The starting design was an 88-residue minibinder, with three helices set against a mostly helical patch of its target, a DUF86 domain-containing protein.

The target sequence: MPVSVRERLDHISQAIAEIRTILDGRTVEDIKTNRVLRLAFERLLEIISEASRYVPNDLREKYGQQIPWQQVADIGNLVRHVYHRTSTQALWDIYQNDLDLLEAAIDAMLAATPPAPPKS

The starting binder: SDEFDEELEQAREFIYSIFGGDPSRMRRFLRMMIREAKRLRDEDPDATPEEREFYSALIRFFKRMLAEVNANDGDDDDDDADADADAQ

Structure prediction before any mutation:
Amino acid sequence: MPVSVRERLDHISQAIAEIRTILDGRTVEDIKTNRVLRLAFERLLEIISEASRYVPNDLREKYGQQIPWQQVADIGNLVRHVYHRTSTQALWDIYQNDLDLLEAAIDAMLAATPPAPPKS
Amino acid sequence: SDEFDEELEQAREFIYSIFGGDPSRMRRFLRMMIREAKRLRDEDPDATPEEREFYSALIRFFKRMLAEVNANDGDDDDDDADADADAQ
């Protein structure tokens, strides 16, 4: 069964929510000293990165012009191949600089792509 | 080591603090972490023996937590109903 655009947006939205939950009230120092937190964050970024490859160009242009979509798509490969050398500050900067903007874009896309009503 | 054991204990407290009230979310998180730790242990050709041991220890740790969630989960509400049958 092919994954719909709505499902891919949901995956991104859920991963963003998890990142916010695990990083709420934390600092870049927490990522430096807490390997479980860092691994969770890196994996959630990989999920976002993979799902982002399937966001249609029309949605990107309408709601996500500020998002560096190619860089988002590339982060998953970078984290997977060089995670031991990835700067903690670089990961933190993604959280600080891109995640809020990405979330806003994804929320707008979700509003424009309402889910099918559940069958009761 | 004592530092690693302390790190895992802090991770346990952190995970239960965030997810302990939502078993489905906690299971999803733990399964994600198990999958990632296995990937890093098995698929990173540059992983040192110490790093592979670290990932193996994480896998055991997350699996133990997952087993705890499954034993206490609302999807196991039959087990909670058996609490009165513990008088058995």

Every structure and outcome here reflects a computer model's view of the interface, and none was measured in a lab.

At the center, the binder's F14, F29, M33 and F62 covered a hydrophobic surface that included the target's I22, V36, L37, L39 and A40. Salt bridges lay around it, joining binder E7 to target R35, binder R25 to target E18, and binder R39 to target E46. Each round made changes to the running best, which at first was this design.

## Round 1: F19L and E51A

The binder's F19 lay against target E18, and its E51 hydrogen-bonded to target H84. With F19L and E51A, predicted affinity was lower. Neither new residue kept a steady contact, probably because the shorter side chains could not reach, and the starting design stayed.

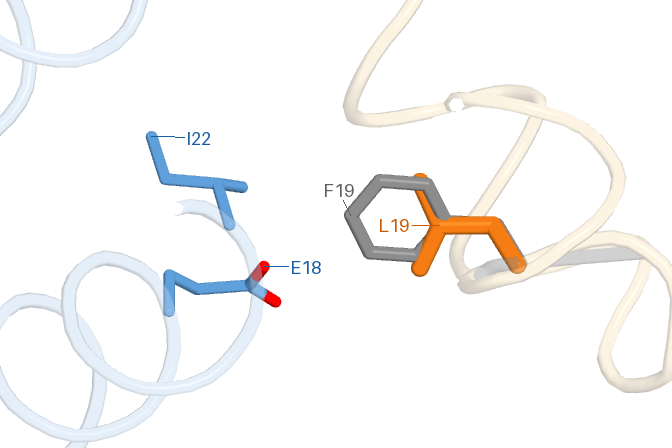
F19L near target E18 and I22, with the old side chain in gray, the new one in orange and target residues in blue. Only one of the repeated predictions is pictured each time, with dashes for its possible hydrogen bonds; only those that persist from model to model count as bonds in the text.

## Round 2: E7D and R39E

E7D shortened the partner of target R35, while R39E reversed the charge facing target E46. The pair lowered predicted affinity and was dropped. D7 kept its salt bridge, but E39 had no lasting contact. That makes the charge reversal the likelier cause, since an acid cannot replace arginine opposite another acid.

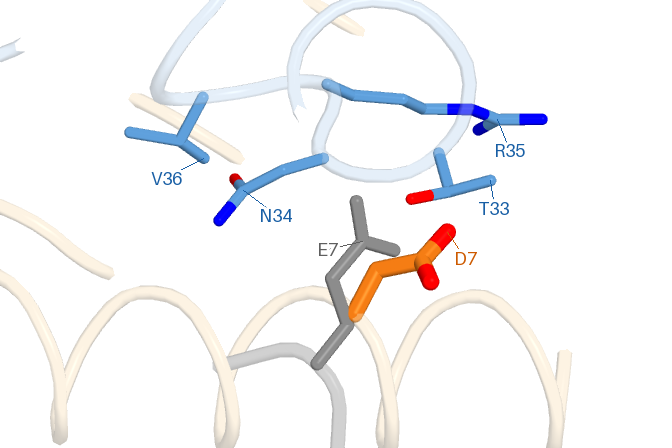
E7D beside target T33, N34, R35 and V36.

## Round 3: R25H and L58E

R25H replaced the arginine that held target E18 and T21, and L58E replaced a leucine that grazed target V36 and L39. Predicted affinity was probably lower, so the running best stood. In a shifted pose, H25 hydrogen-bonded to target E18 and E58 formed a salt bridge with target R43. These may not have repaid the loss of the arginine's bonds.

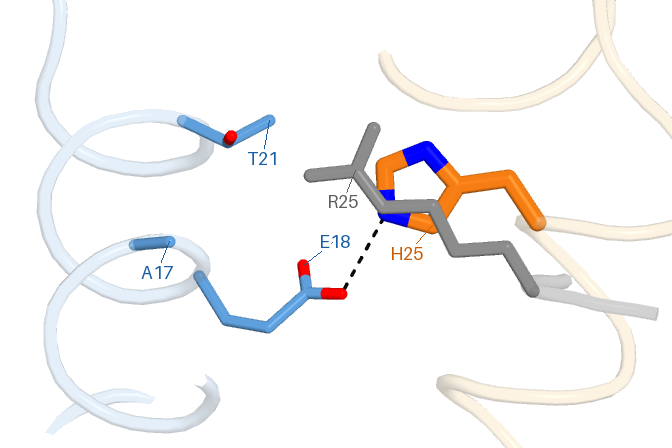
R25H with target A17, E18 and T21.

## Round 4: F19S, M33A, L40F and Y55F

Here F19S altered the contact with target E18, and M33A the contact with target V36, L39 and A40. L40F and Y55F changed two residues that only brushed target L39. Predicted affinity fell sharply, and the binder could not be placed reliably. Stripping two large side chains from the interface plausibly hollowed it out, though no change was tested alone.

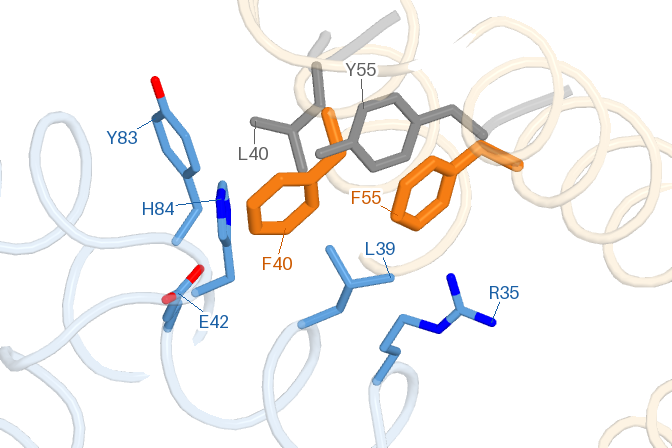
L40F and Y55F among target R35, L39, E42, Y83 and H84.

## Round 5: F14N, R39E, F54Y and F62V

The binder's F14 rested on target I22, R26 and L37, its F54 on target R35, and its F62 on target V36. F14N, F54Y and F62V came together with R39E, at the bridge to target E46. The result was a far lower predicted affinity. No trustworthy pose emerged, perhaps because hydrophobic cover and a charge pair were removed at once.

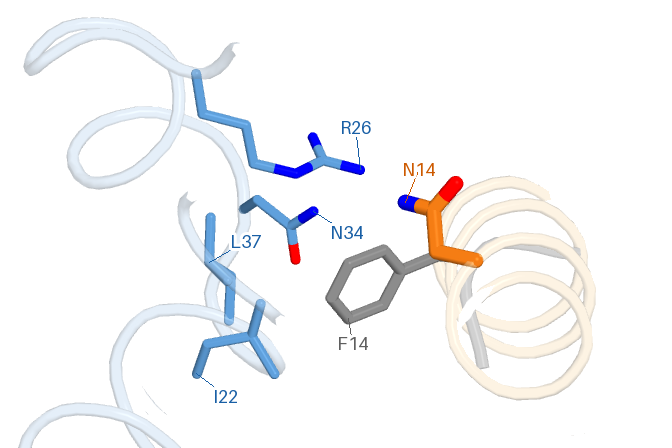
F14N, laid onto the earlier design's pose, with target I22, R26, N34 and L37.

## Round 6: F4R, M33L, R39K and F54W

F4R and F54W changed two rings by target R35, the first barely in contact. M33L changed the methionine over target V36, L39 and A40, and R39K the partner of target E46. Predicted affinity came out lower. The binder moved, L33 missed target V36, and K39 held no steady contact. Keeping the charge or the hydrophobicity was apparently not enough without the original shape and reach.

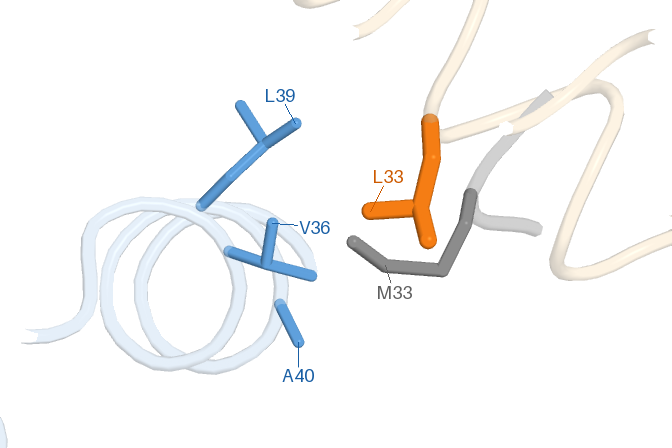
M33L over target V36, L39 and A40.

## Round 7: F14D, R25N, E36D and R39Y

Still on the starting design, F14D put an acid where a ring had met target I22, R26 and L37. R25N and R39Y replaced the partners of target E18 and E46, and E36D shortened a residue lying on target R43. Predicted affinity was much lower, and the pose was uncertain. A charge on a hydrophobic patch and the removal of two bridging arginines could each have contributed.

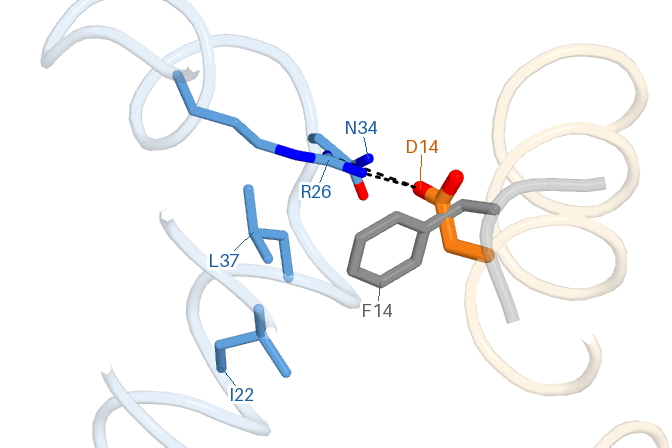
F14D with target I22, R26, N34 and L37.

## Round 8: I18K, F29Y, F54V and F62G

I18K, F29Y, F54V and F62G replaced side chains that touched target I22, A40, R35 and V36, respectively. This variant had far lower predicted affinity. There was no dependable pose to inspect, but two rings were gone, and glycine may also have loosened the binder's third helix.

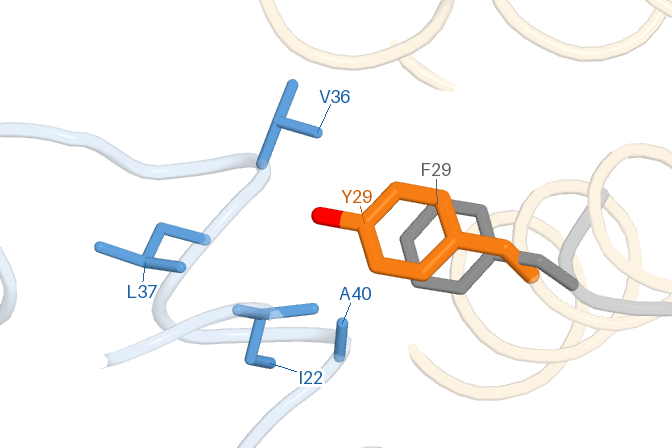
F29Y among target I22, V36, L37 and A40.

## Round 9: E36R and F54R

The binder's E36 lay on target R43, close to the like charge of target E46, while its F54 leaned on target R35. E36R and F54R brought a large drop in predicted affinity. Yet R36 made salt bridges with target E42 and E46, and a hydrogen bond to the backbone of target V79. Meanwhile R54 hardly met target R35, and binder F14 lost target I22. Lost packing and repulsion between arginines may have outweighed the new bonds.

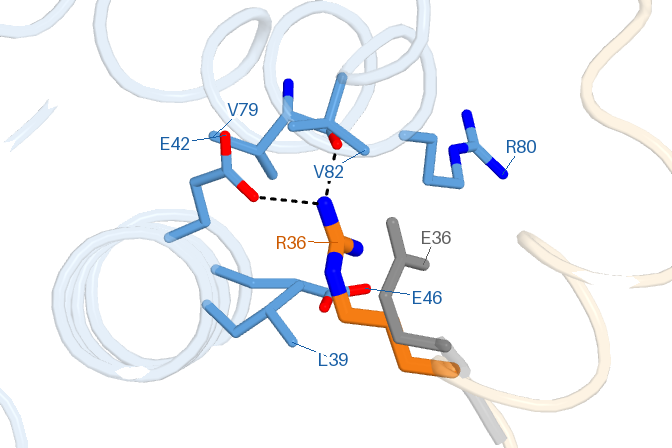
E36R, with the old binder laid onto the new pose, near target E42, E46 and V79.

## Round 10: F4H and I18T

F4H changed a ring that skimmed target R35, and I18T an isoleucine resting on target I22. Predicted affinity was higher, and this became the running best. H4 remained marginal, while T18 settled against target T21. A small polar residue may suit that edge of the patch, although the contacts do not show which change mattered. In this design, binder F19 also reached target T21 and I22.

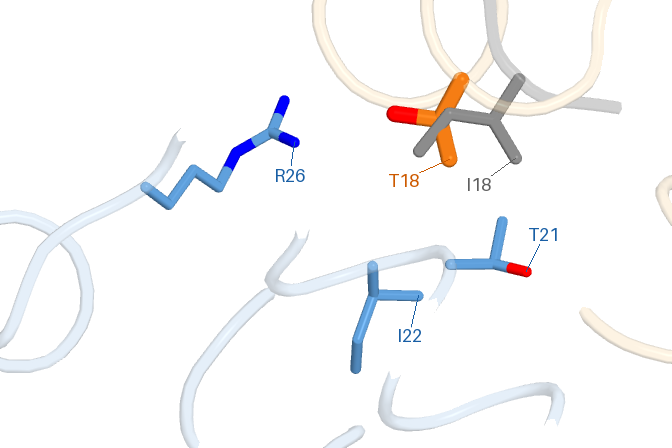
I18T beside target T21, I22 and R26.

## Round 11: A11L and F62L

With H4 and T18 carried forward, A11L and F62L changed two binder residues that both touched target V36. Together they gave lower predicted affinity and were set aside. L11 kept that contact and L62 lost it, suggesting that extra bulk on the first helix could not stand in for the ring on the third.

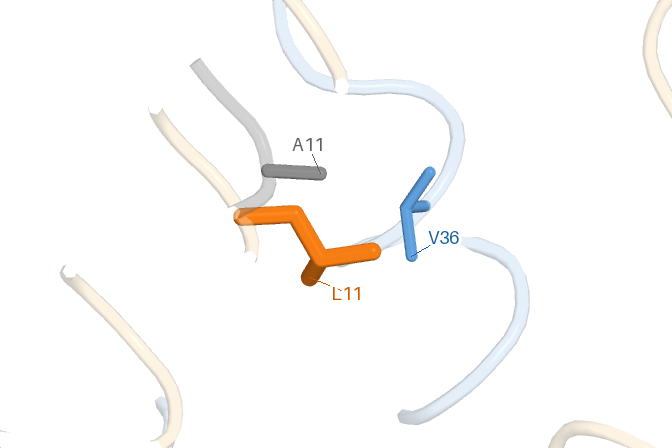
A11L next to target V36.

## Round 12: R28V, L40F, Y55W and Q88E

L40F enlarged a residue now resting on target L39, and Y55W one that just grazed it. R28V and Q88E changed positions with no regular target contact. Predicted affinity went down. F40 added target Y83, but the pose shifted, with binder F14 losing target R26 and binder R25 its hydrogen bond to target T21. The larger rings may have tilted the binder away from those contacts.

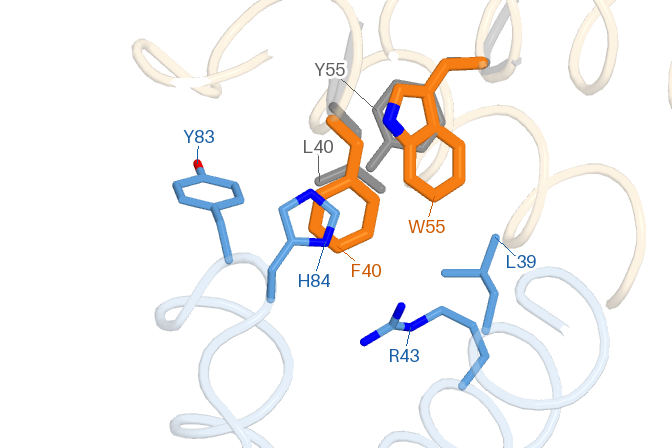
L40F and Y55W, with the old binder laid onto the new pose, near target L39, R43, Y83 and H84.

## Round 13: A11Y and L58F

The binder's A11 sat on target V36, and its L58 lightly touched target V36 and L39. After A11Y and L58F, predicted affinity was lower than for the running best. Y11 spread over target N34, R35 and V36 and gained a backbone hydrogen bond, while F58 pressed on target V36 and L39. These added contacts do not explain the loss, though binder R39 also came near the like charge of target R43.

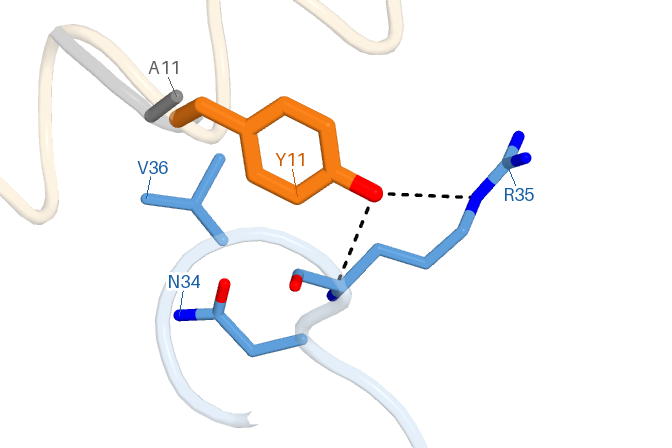
A11Y with target N34, R35 and V36.

## Round 14: F14M, F19Y, R25K and Q88D

F14M changed the ring covering target I22, R26, V36 and L37. F19Y and R25K changed two residues sharing target E18 and T21, and Q88D the terminal residue, which had no steady contact. The set lowered predicted affinity. As the binder shifted, M14 kept only target I22 and L37, Y19 hydrogen-bonded to target E18 but left T21 and I22, and K25 made no salt bridge. Even close chemical relatives seemed to fit this patch less well.

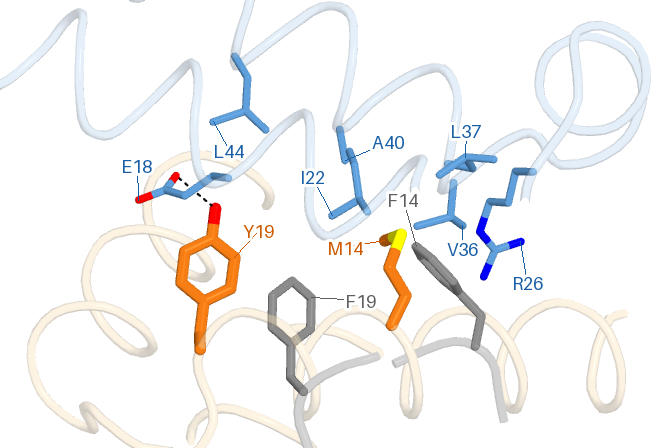
F14M and F19Y among target E18, I22, R26, V36 and L37.

## Round 15: E7D, A11G, E36Y and E51D

E7D shortened the acid paired with target R35, and A11G removed a methyl from beside target V36. E36Y replaced the acid on target R43 and near target E46, while E51D shortened one that by now had no stable partner. Predicted affinity rose, and all four changes entered the running best.

Y36 lay across target L39 and R43, and D51 took over the salt bridge to target R35, which D7 still touched. Binder Q10 gained a backbone hydrogen bond with target N34. Relief of acid-to-acid repulsion and the new packing may have helped, but no single change can take the credit.

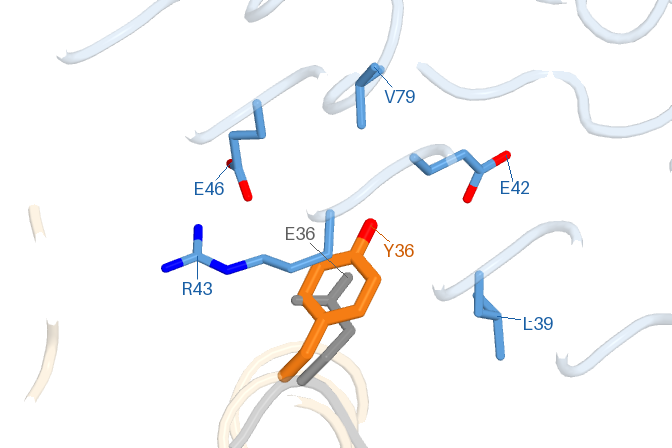
E36Y among target L39, E42, R43 and E46.

## Round 16: T18Y and R25D

In the new running best, T18 touched target T21 and I22, and R25 still bonded to target E18 and T21. T18Y and R25D left predicted affinity far lower. Y18 kept its packing and added a hydrogen bond to the backbone of target T21, whereas D25 had no steady contact. Putting an acid opposite target E18 was probably the larger cost.

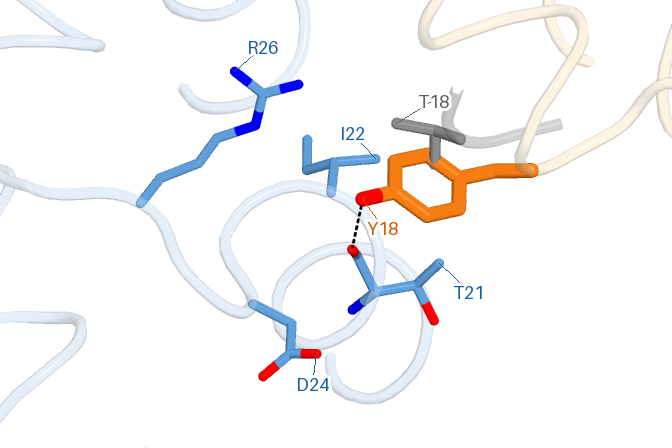
T18Y beside target T21, I22, D24 and R26.

## Round 17: I15Y, F19L, R39E and F54V

I15Y enlarged a residue that scarcely reached target V36, and F19L replaced the ring on target E18, T21 and I22. R39E and F54V changed the partners of target E46 and R35. Predicted affinity dropped steeply, and the changes were not kept. The pose was too uncertain to read, but losing two rings and a favorable charge is a plausible explanation.

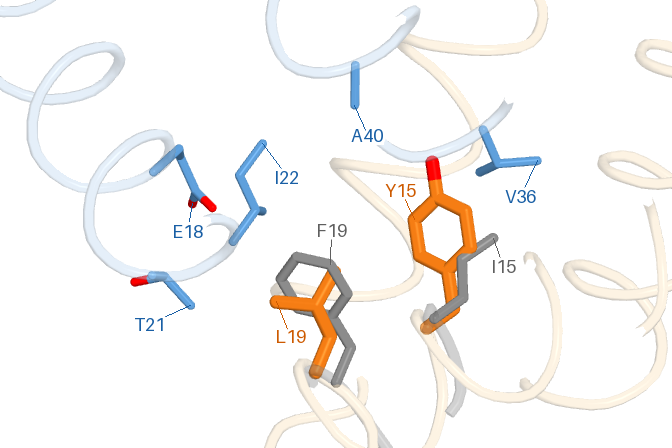
F19L and I15Y with target E18, T21, I22, V36 and A40.

## The design and its target

The best design overall came from round 15. It carried F4H, E7D, A11G, I18T, E36Y and E51D, and its predicted affinity was far higher than that of the start.

Its sequence: SDEHDEDLEQGREFIYSTFGGDPSRMRRFLRMMIRYAKRLRDEDPDATPEDREFYSALIRFFKRMLAEVNANDGDDDDDDADADADAQ

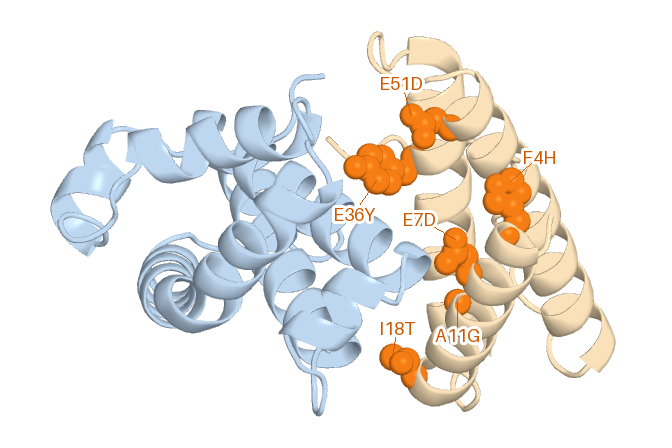
The whole final complex, with the target in pale blue, the binder in pale orange and side chains that differ from the start as orange spheres.

The predictions favored a binder with a large hydrophobic center. Its F14 and F19 covered the region around target I22, its F29, M32 and M33 the stretch from target L39 to L44, and its F54 and F62 met target R35 and V36. At the rim, they favored arginines at binder positions 25 and 39, facing target E18 and E46, and an acid within reach of target R35. Threonine at binder position 18 and tyrosine at 36 belonged to the favored combinations.

Because changes always came in groups, the lesson for any one position is an inference. Still, the predictions argued against shrinking the central rings or making them polar, and against replacing either bridging arginine, even with lysine. They also gave no reason to add bulk at binder positions 11, 40, 55 or 58, or to accept new bonds at the expense of the existing packing.